# Side-chain replacements in a minibinder against a Pisolithus nucleoplasmin-like protein

The target was a nucleoplasmin-like domain-containing protein from Pisolithus, possibly a single domain of it: MSTGSIQEFESKVKVIKTEHGDAFVCALRSNDKDAKTYKIVIGPLEIDIAVDLNKLTIVIEVYAYIPFIGKVQIVKTSGNLREGIAFTIGFPPFIGGSLTLKLDGKDVVLEYSFDAFGLHFGGGIVIFALP

The starting design was a minibinder of 76 residues: NNEEITFEEFRRFMRVMFRRMQRIAMRHMRRARREDGGEITEEIRRGFREDMREFFRKFYNDKEVQREMFEEMQNE

Co-folded model of the target and the binder:
């Protein structure tokens, strides 16, 4: 039986090439068809979103991975995709910037602009499309 | 369908990423101790930034990272 081979893992993760390195969109397996859970990795940030497909509400948690400190939750917020959700992120002096989640038609788009460890990460990616 | 992962698969992926970031940070801390008495100079900062940039640019395709992920999966 498959035990999570490298090839199998590669088929499960959406890799998006950006000017500043790869961004990863990971859809998590769920038994609830009215909810979607994604983890997005951009540089040292993990952006966790949980979407209610009926109400279009979204819960967002942002974690930073900081050498010598570990995984730190730096934001927990929520909102509605119809209105969009924009917020700042930070872990001074290492990380600072902003994120926006919004709809572009049926596409759920994450726009980001932040600095981490002296590097800049900026762009926009489509996480998934609404049904 | 084939683009969904388990929480455990994601956790292993992130553990490998963090371990590599930690190695880079430790390398430059050792360099600072050897060369500058532990002071974080501009040259140290520049080297760290370049190593992190290269790491983030190539992380998913790095064969050592892929091997470490496979090993992490086997230890569960």
């Amino acid at each position: 039986m498959s035990t999570g081979s490298i090839q199998e893992f590669e088929s499960k993760v959406k890799v998006i090439k950006t000017e500043h390195g790869d961004a990863f969109v990971c859809a998590l397996r769920s038994n609830d068809k009215d909810a979607k859970t994604y983890k997005i990795v951009i540089g040292p940030l993990e952006i966790d979103i949980a979407v209610d497909l009926n109400k279009l509400t979204i819960v967002i948690e942002v974690y930073a991975y900081i050498p010598f400190i570990g995984k730190v939750q730096i934001v927990k917020t929520s909102g509605n995709l119809r209105e969009g959700i924009a917020f700042t992120i930070g872990f001074p002096p290492f990380i600072g910037g902003s994120l926006t989640l919004k709809l572009d038609g049926k596409d759920v788009v994450l726009e980001y602009s932040f600095d981490a460890f002296g590097l800049h990460f900026g762009g926009g990616i489509v996480i998934f499309a609404l049904p | 369908n084939n683009e969904e992962i388990t929480f455990e698969e994601f956790r292993r992926f992130m553990r490998v990423m963090f371990r590599r970031m930690q190695r880079i940070a430790m390398r430059h801390m050792r360099r600072a101790r050897r060369e500058d008495g532990g002071e974080i100079t501009e040259e140290i900062r520049r080297g760290f930034r370049e190593d992190m940039r290269e790491f983030f640019r190539k992380f998913y395709n790095d064969k050592e990272v892929q091997r470490e992920m496979f090993e992490e999966m086997q230890n569960e």

In the starting model, the binder's N-terminal loop made backbone hydrogen bonds to target A27 and R29. Helix 1 crossed the target strands bearing C26, V41 and Y65 and reached the loop at P67 and F68. Helix 2 lay against target F24, P44 and the stretch from F117 to F121, while helix 3 met the target's N-terminal end near I6.

All structures and outcomes here were computed rather than measured, with each effect inferred by comparing predicted interfaces. Each design was made from the best one so far, called the reference, and judged against it.

## F56S

Replacing F56 in helix 2 with serine was predicted to weaken binding greatly, so the start remained the reference. The phenyl ring had rested against target G43, P44, L119 and F121, whereas serine made no lasting contact. Binder M17 and M21 also lost touch with target Y65. A small polar group probably could not cover this nonpolar patch.

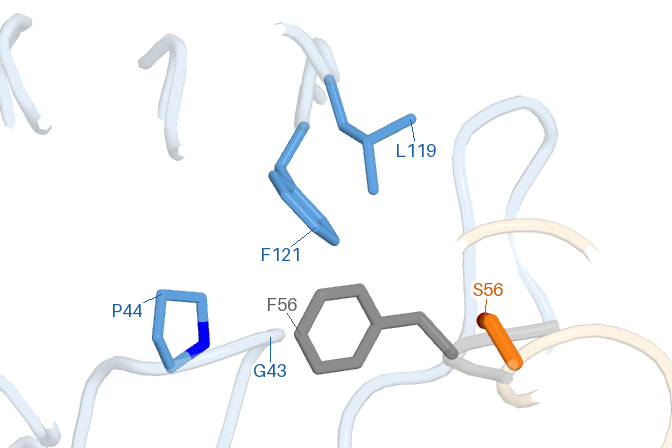
F56S beside target G43, P44, L119 and F121, with the old side chain gray, the new one orange and target residues blue. Dashes in these pictures mark polar contacts in a single prediction; the text counts only contacts that most of the models share.

## F10K

The helix 1 replacement F10K scored far below the reference and was dropped. F10 had packed against target C26, K39, V41 and E46, but the lysine could not be placed reliably. Losing the ring and bringing a positive charge toward target K39 were plausible costs, though no dependable contacts were available to confirm either.

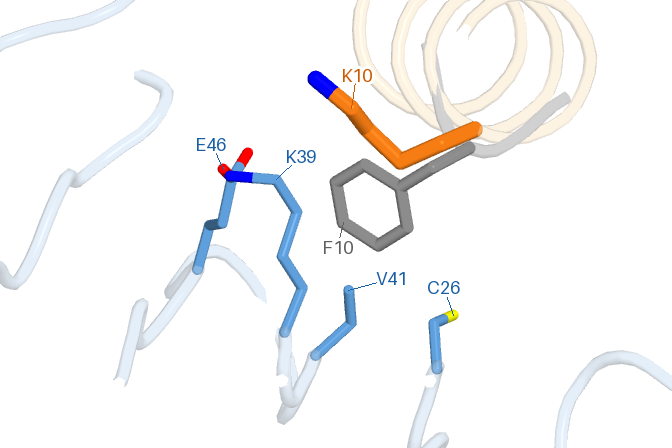
F10K with target C26, K39, V41 and E46.

## Y60R

With Y60R in helix 2, the design outperformed the start in silico and became the reference. Tyrosine had touched target E10 and F24. Arginine kept both, reached target V15 and D22, and formed salt bridges with E10 and D22. Pairing with these acids apparently outweighed the nearby positive charge of target K17.

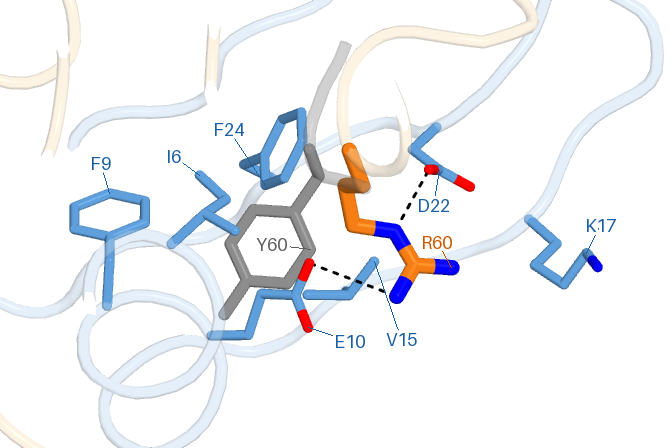
Y60R among target E10, V15, K17, D22 and F24.

## F13G and R57Q

Together, F13G in helix 1 and R57Q in helix 2 were predicted to destabilize the complex, and neither was kept. F13 had leaned on target I6, F9 and F24, and R57 had hydrogen-bonded to the backbone of target E19. Neither new residue held a contact, and the binder shifted on the target. Lost packing, the lost bond or glycine's tendency to loosen helices could each have contributed.

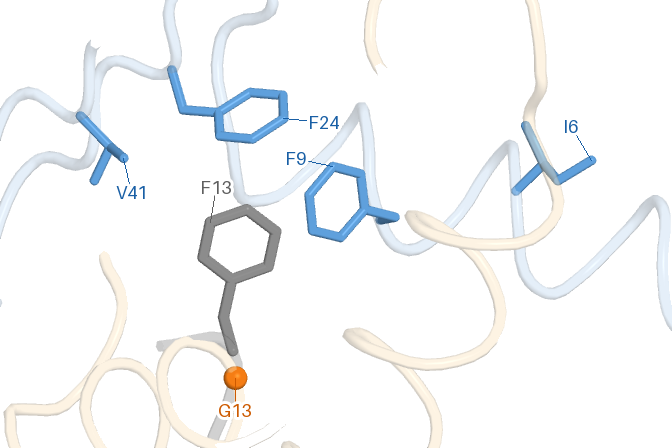
F13G with target I6, F9, F24 and V41.

## R60Y and F70W

Restoring tyrosine through R60Y, along with F70W in helix 3, was predicted to strengthen binding, and this design became the reference. Y60 gave up arginine's salt bridges but settled against target D22, A23, F24, V41, I42 and G43, hydrogen-bonding to the G43 backbone. F70 had touched only target S2. W70 packed against target E8, F9 and K12 and hydrogen-bonded to E8, as suits a larger ring with an NH donor.

This design differed from the start only by F70W, so tryptophan accounted for its advantage over the start. Whether tyrosine or arginine would better accompany W70 was left open.

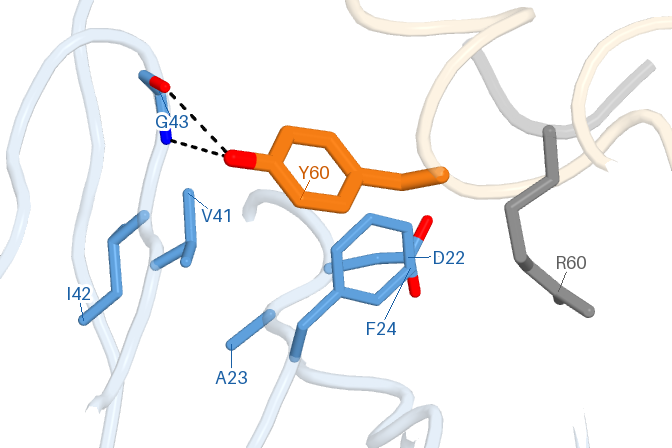
R60Y near target D22, F24, V41 and G43, with the old binder laid onto the new pose.

## F13W

Enlarging F13 in helix 1 to tryptophan gave a design that scored far below the reference and was set aside. Both rings contacted target F9 and F24, so the local contacts did not explain the drop. Elsewhere, binder E9 lost its packing with target K12, and binder R49 with target L119. The bulkier ring may have disturbed the surrounding fit.

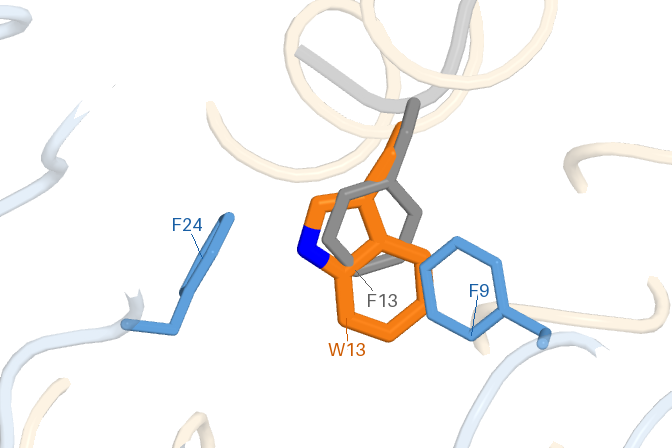
F13W beside target F9 and F24.

## F10E

Glutamate in place of F10 was predicted to destabilize the complex severely, and phenylalanine stayed. The new helix 1 side chain formed a salt bridge with target K39, but lost the packing against target C26 and V41 and sat near the negative charge of target E46. Since both charges fared poorly here, the site probably favored nonpolar coverage over charge pairing.

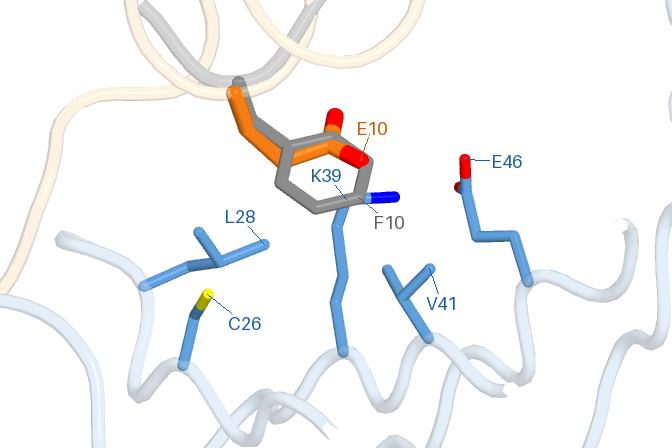
F10E with target C26, L28, K39, V41 and E46.

## D36Y

The replacement D36Y in helix 1 scored about level with the reference and was not adopted. Neither aspartate nor tyrosine made a persistent contact with the target. An added aromatic ring presumably offered little without a surface to meet.

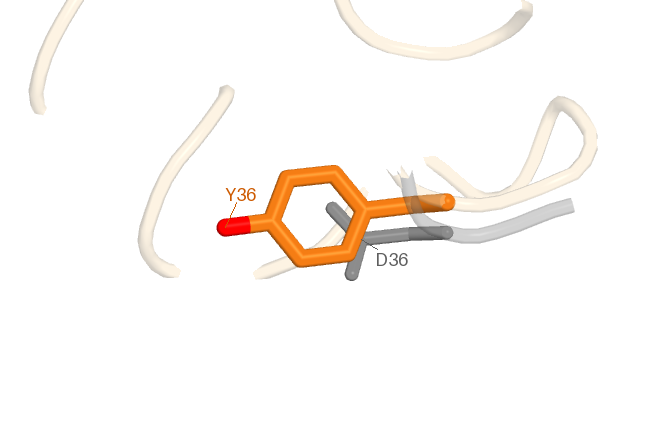
D36Y, with no target residue close enough to be drawn.

## E3A

In the N-terminal loop, E3A left predicted binding essentially unchanged, and the reference stood. E3 had shared a backbone hydrogen bond with target S11, while alanine rested against target K12 instead. Binder I5 lost some packing and W70 its hydrogen bond, while binder R67 gained contact with target M1. The interface seemed to tolerate this reshuffling.

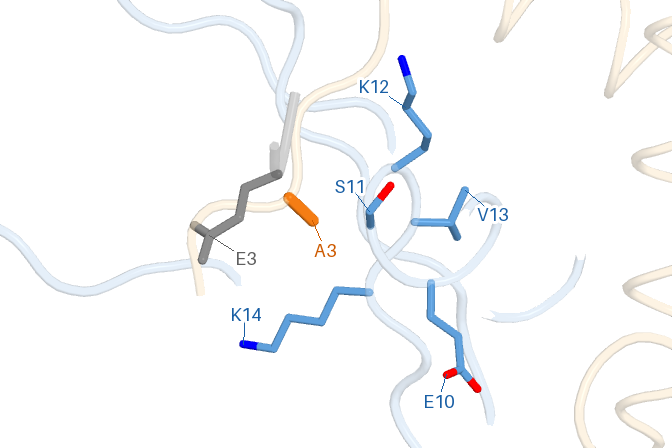
E3A alongside target E10, S11, K12, V13 and K14.

## M29Q and R49Q

Combining M29Q in helix 1 with R49Q in helix 2 roughly matched the reference in silico, and neither was carried forward. Q29 still touched target F68, as methionine had. Q49 retained arginine's contact with target G118 but not with L119. Glutamine may have been long enough to serve at these target loops.

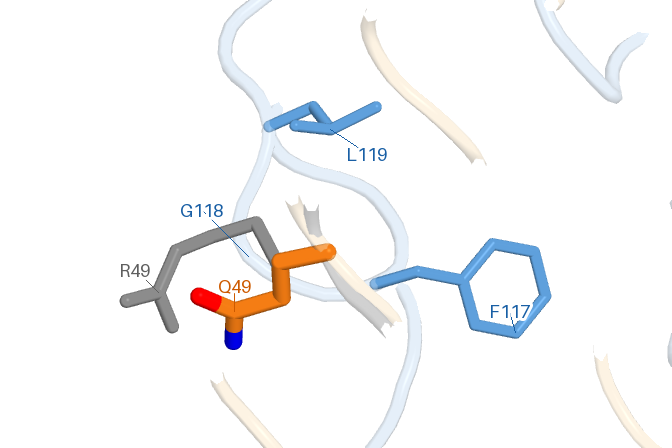
R49Q near target F117, G118 and L119.

## F18Y and W70F

The design carrying F18Y in helix 1 and W70F in helix 3 underperformed in silico and was discarded. Y18 kept contact with target Y65, P67 and G70 and added a hydrogen bond to the backbone of target F68, but lost I66. F70 only grazed target S2, G4 and S5, abandoning tryptophan's site at E8, F9 and K12. Undoing F70W could have explained the decline alone, leaving the effect of the tyrosine uncertain.

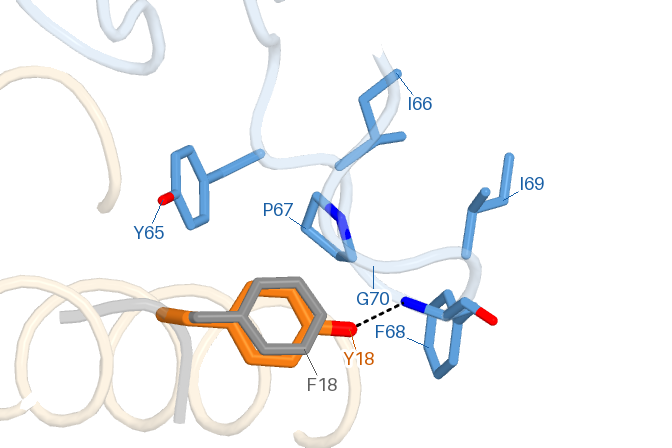
F18Y with target Y65, I66, P67, F68 and G70.

## I5L and Y60G

Pairing I5L in the N-terminal loop with Y60G in helix 2 was predicted to weaken binding sharply, so the reference was retained. L5 preserved the backbone bonds to target A27 and R29 while trading target L28 for K12 and V13. G60 lost all the tyrosine's packing around target F24 and V41 and made only a backbone hydrogen bond to target K17. The missing ring seemed the likelier cause, although neither replacement was tested alone.

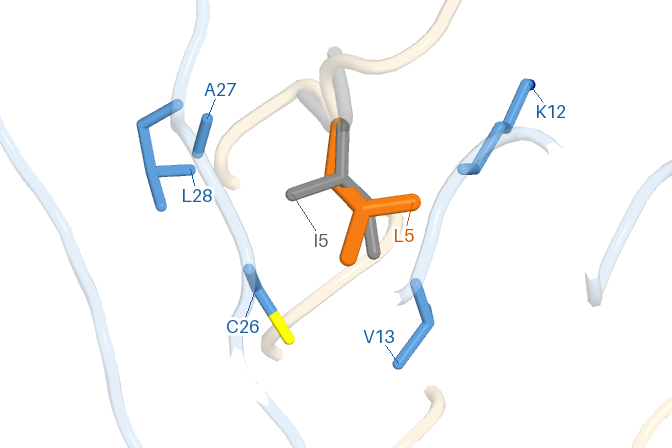
I5L among target K12, V13, C26, A27 and L28.

## Q22W and W70I

With Q22W in helix 1 and W70I in helix 3, the design scored below the reference and was not kept. W22 lay against target P67 and F68 but lacked glutamine's hydrogen bond to the F68 backbone. I70 touched target I6 in place of E8, F9 and K12. Both positions lost a hydrogen bond, and either change could have been costly.

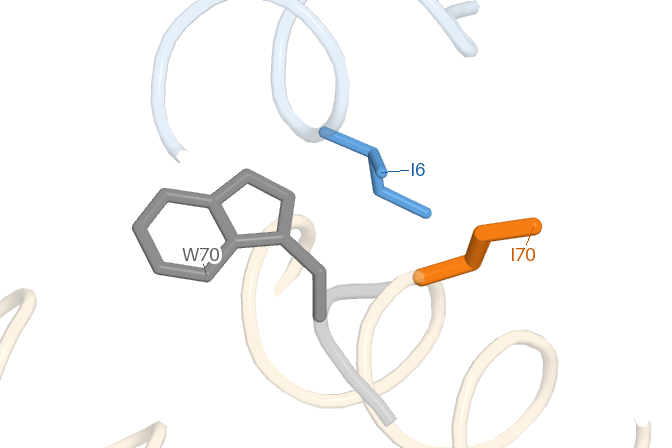
W70I beside target I6, with the old binder laid onto the new pose.

## F18M and W70F

The replacements F18M and W70F were together predicted to destabilize the complex greatly, and both were rejected. In helix 1, methionine held on to target Y65, I66 and G70 but lost P67. In helix 3, F70 met target S5 and I6 rather than tryptophan's partners. W70F had cost less when paired with F18Y, suggesting that position 18 preferred an aromatic ring, perhaps because such rings stack well against proline.

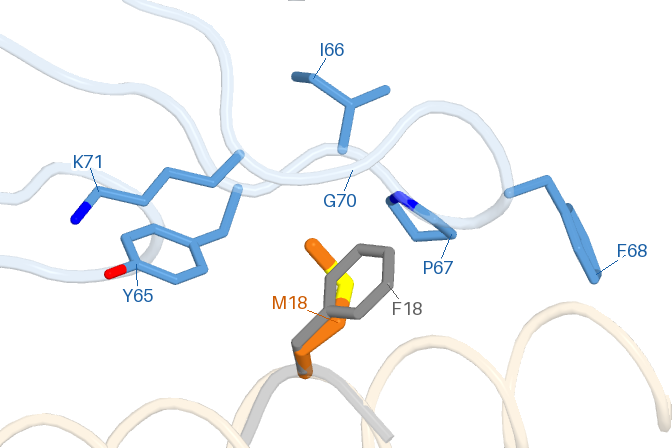
F18M with target Y65, I66, P67, F68 and G70.

## N1Q

At the binder's N-terminus, N1Q scored on a par with the reference, which stayed in place. Asparagine had merely brushed target S11, and glutamine found no regular partner. Lengthening an amide side chain probably mattered little at this loosely engaged end.

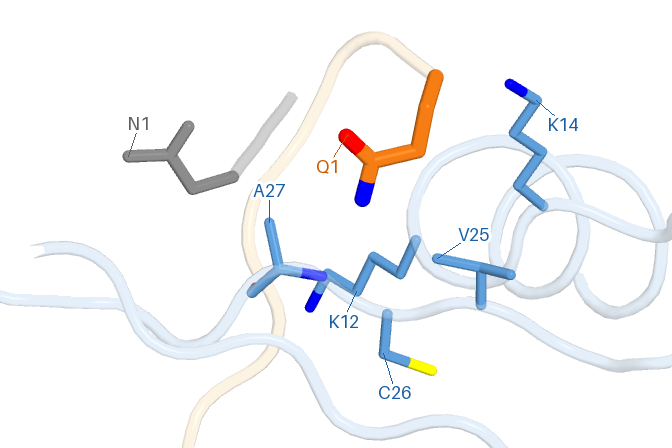
N1Q with target K12, K14, V25, C26 and A27, with the old binder laid onto the new pose.

## M26L

Changing M26 in helix 1 to leucine made no appreciable difference to predicted binding, and methionine was retained. Both residues packed against target F68, which apparently accepted either nonpolar side chain of this size.

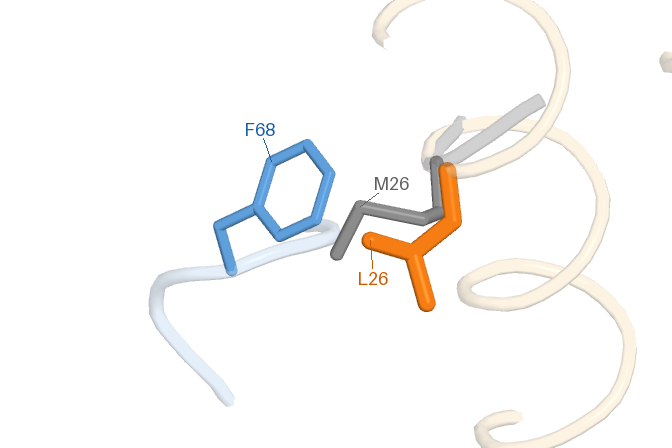
M26L beside target F68.

## The final design and what the target wants

The best design came from the R60Y and F70W step. It scored far above the start, with F70W as its only net replacement.

Final sequence: NNEEITFEEFRRFMRVMFRRMQRIAMRHMRRARREDGGEITEEIRRGFREDMREFFRKFYNDKEVQREMWEEMQNE

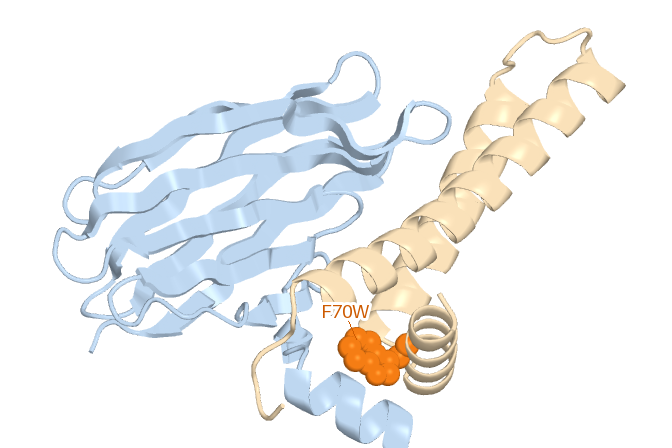
The whole final complex, with the target pale blue, the binder pale orange and the side chain differing from the start, W70, as orange spheres.

The predictions favored aromatic side chains spread across the binder's three helices. Phenylalanine suited position 10, over target C26 and V41, and position 56, against target P44, L119 and F121. It also suited position 13, beside target F9 and F24, where tryptophan fared much worse. Position 18 appeared to want a ring against target P67, though that evidence came from paired replacements.

At binder position 70, the predictions favored tryptophan, which could both pack against and hydrogen-bond to the target's N-terminal helix. Position 60 appeared to need a large side chain with a polar tip. Tyrosine served in the best design, while arginine scored above it alongside F70 and was never tried with W70.

The predictions argued against a charge at binder position 10, a small polar residue at 56, extra bulk at 13 and, less directly, glycine at 13 or 60. Positions 1, 3, 26, 29, 36 and 49 tolerated the replacements tried but offered no clear computed gain.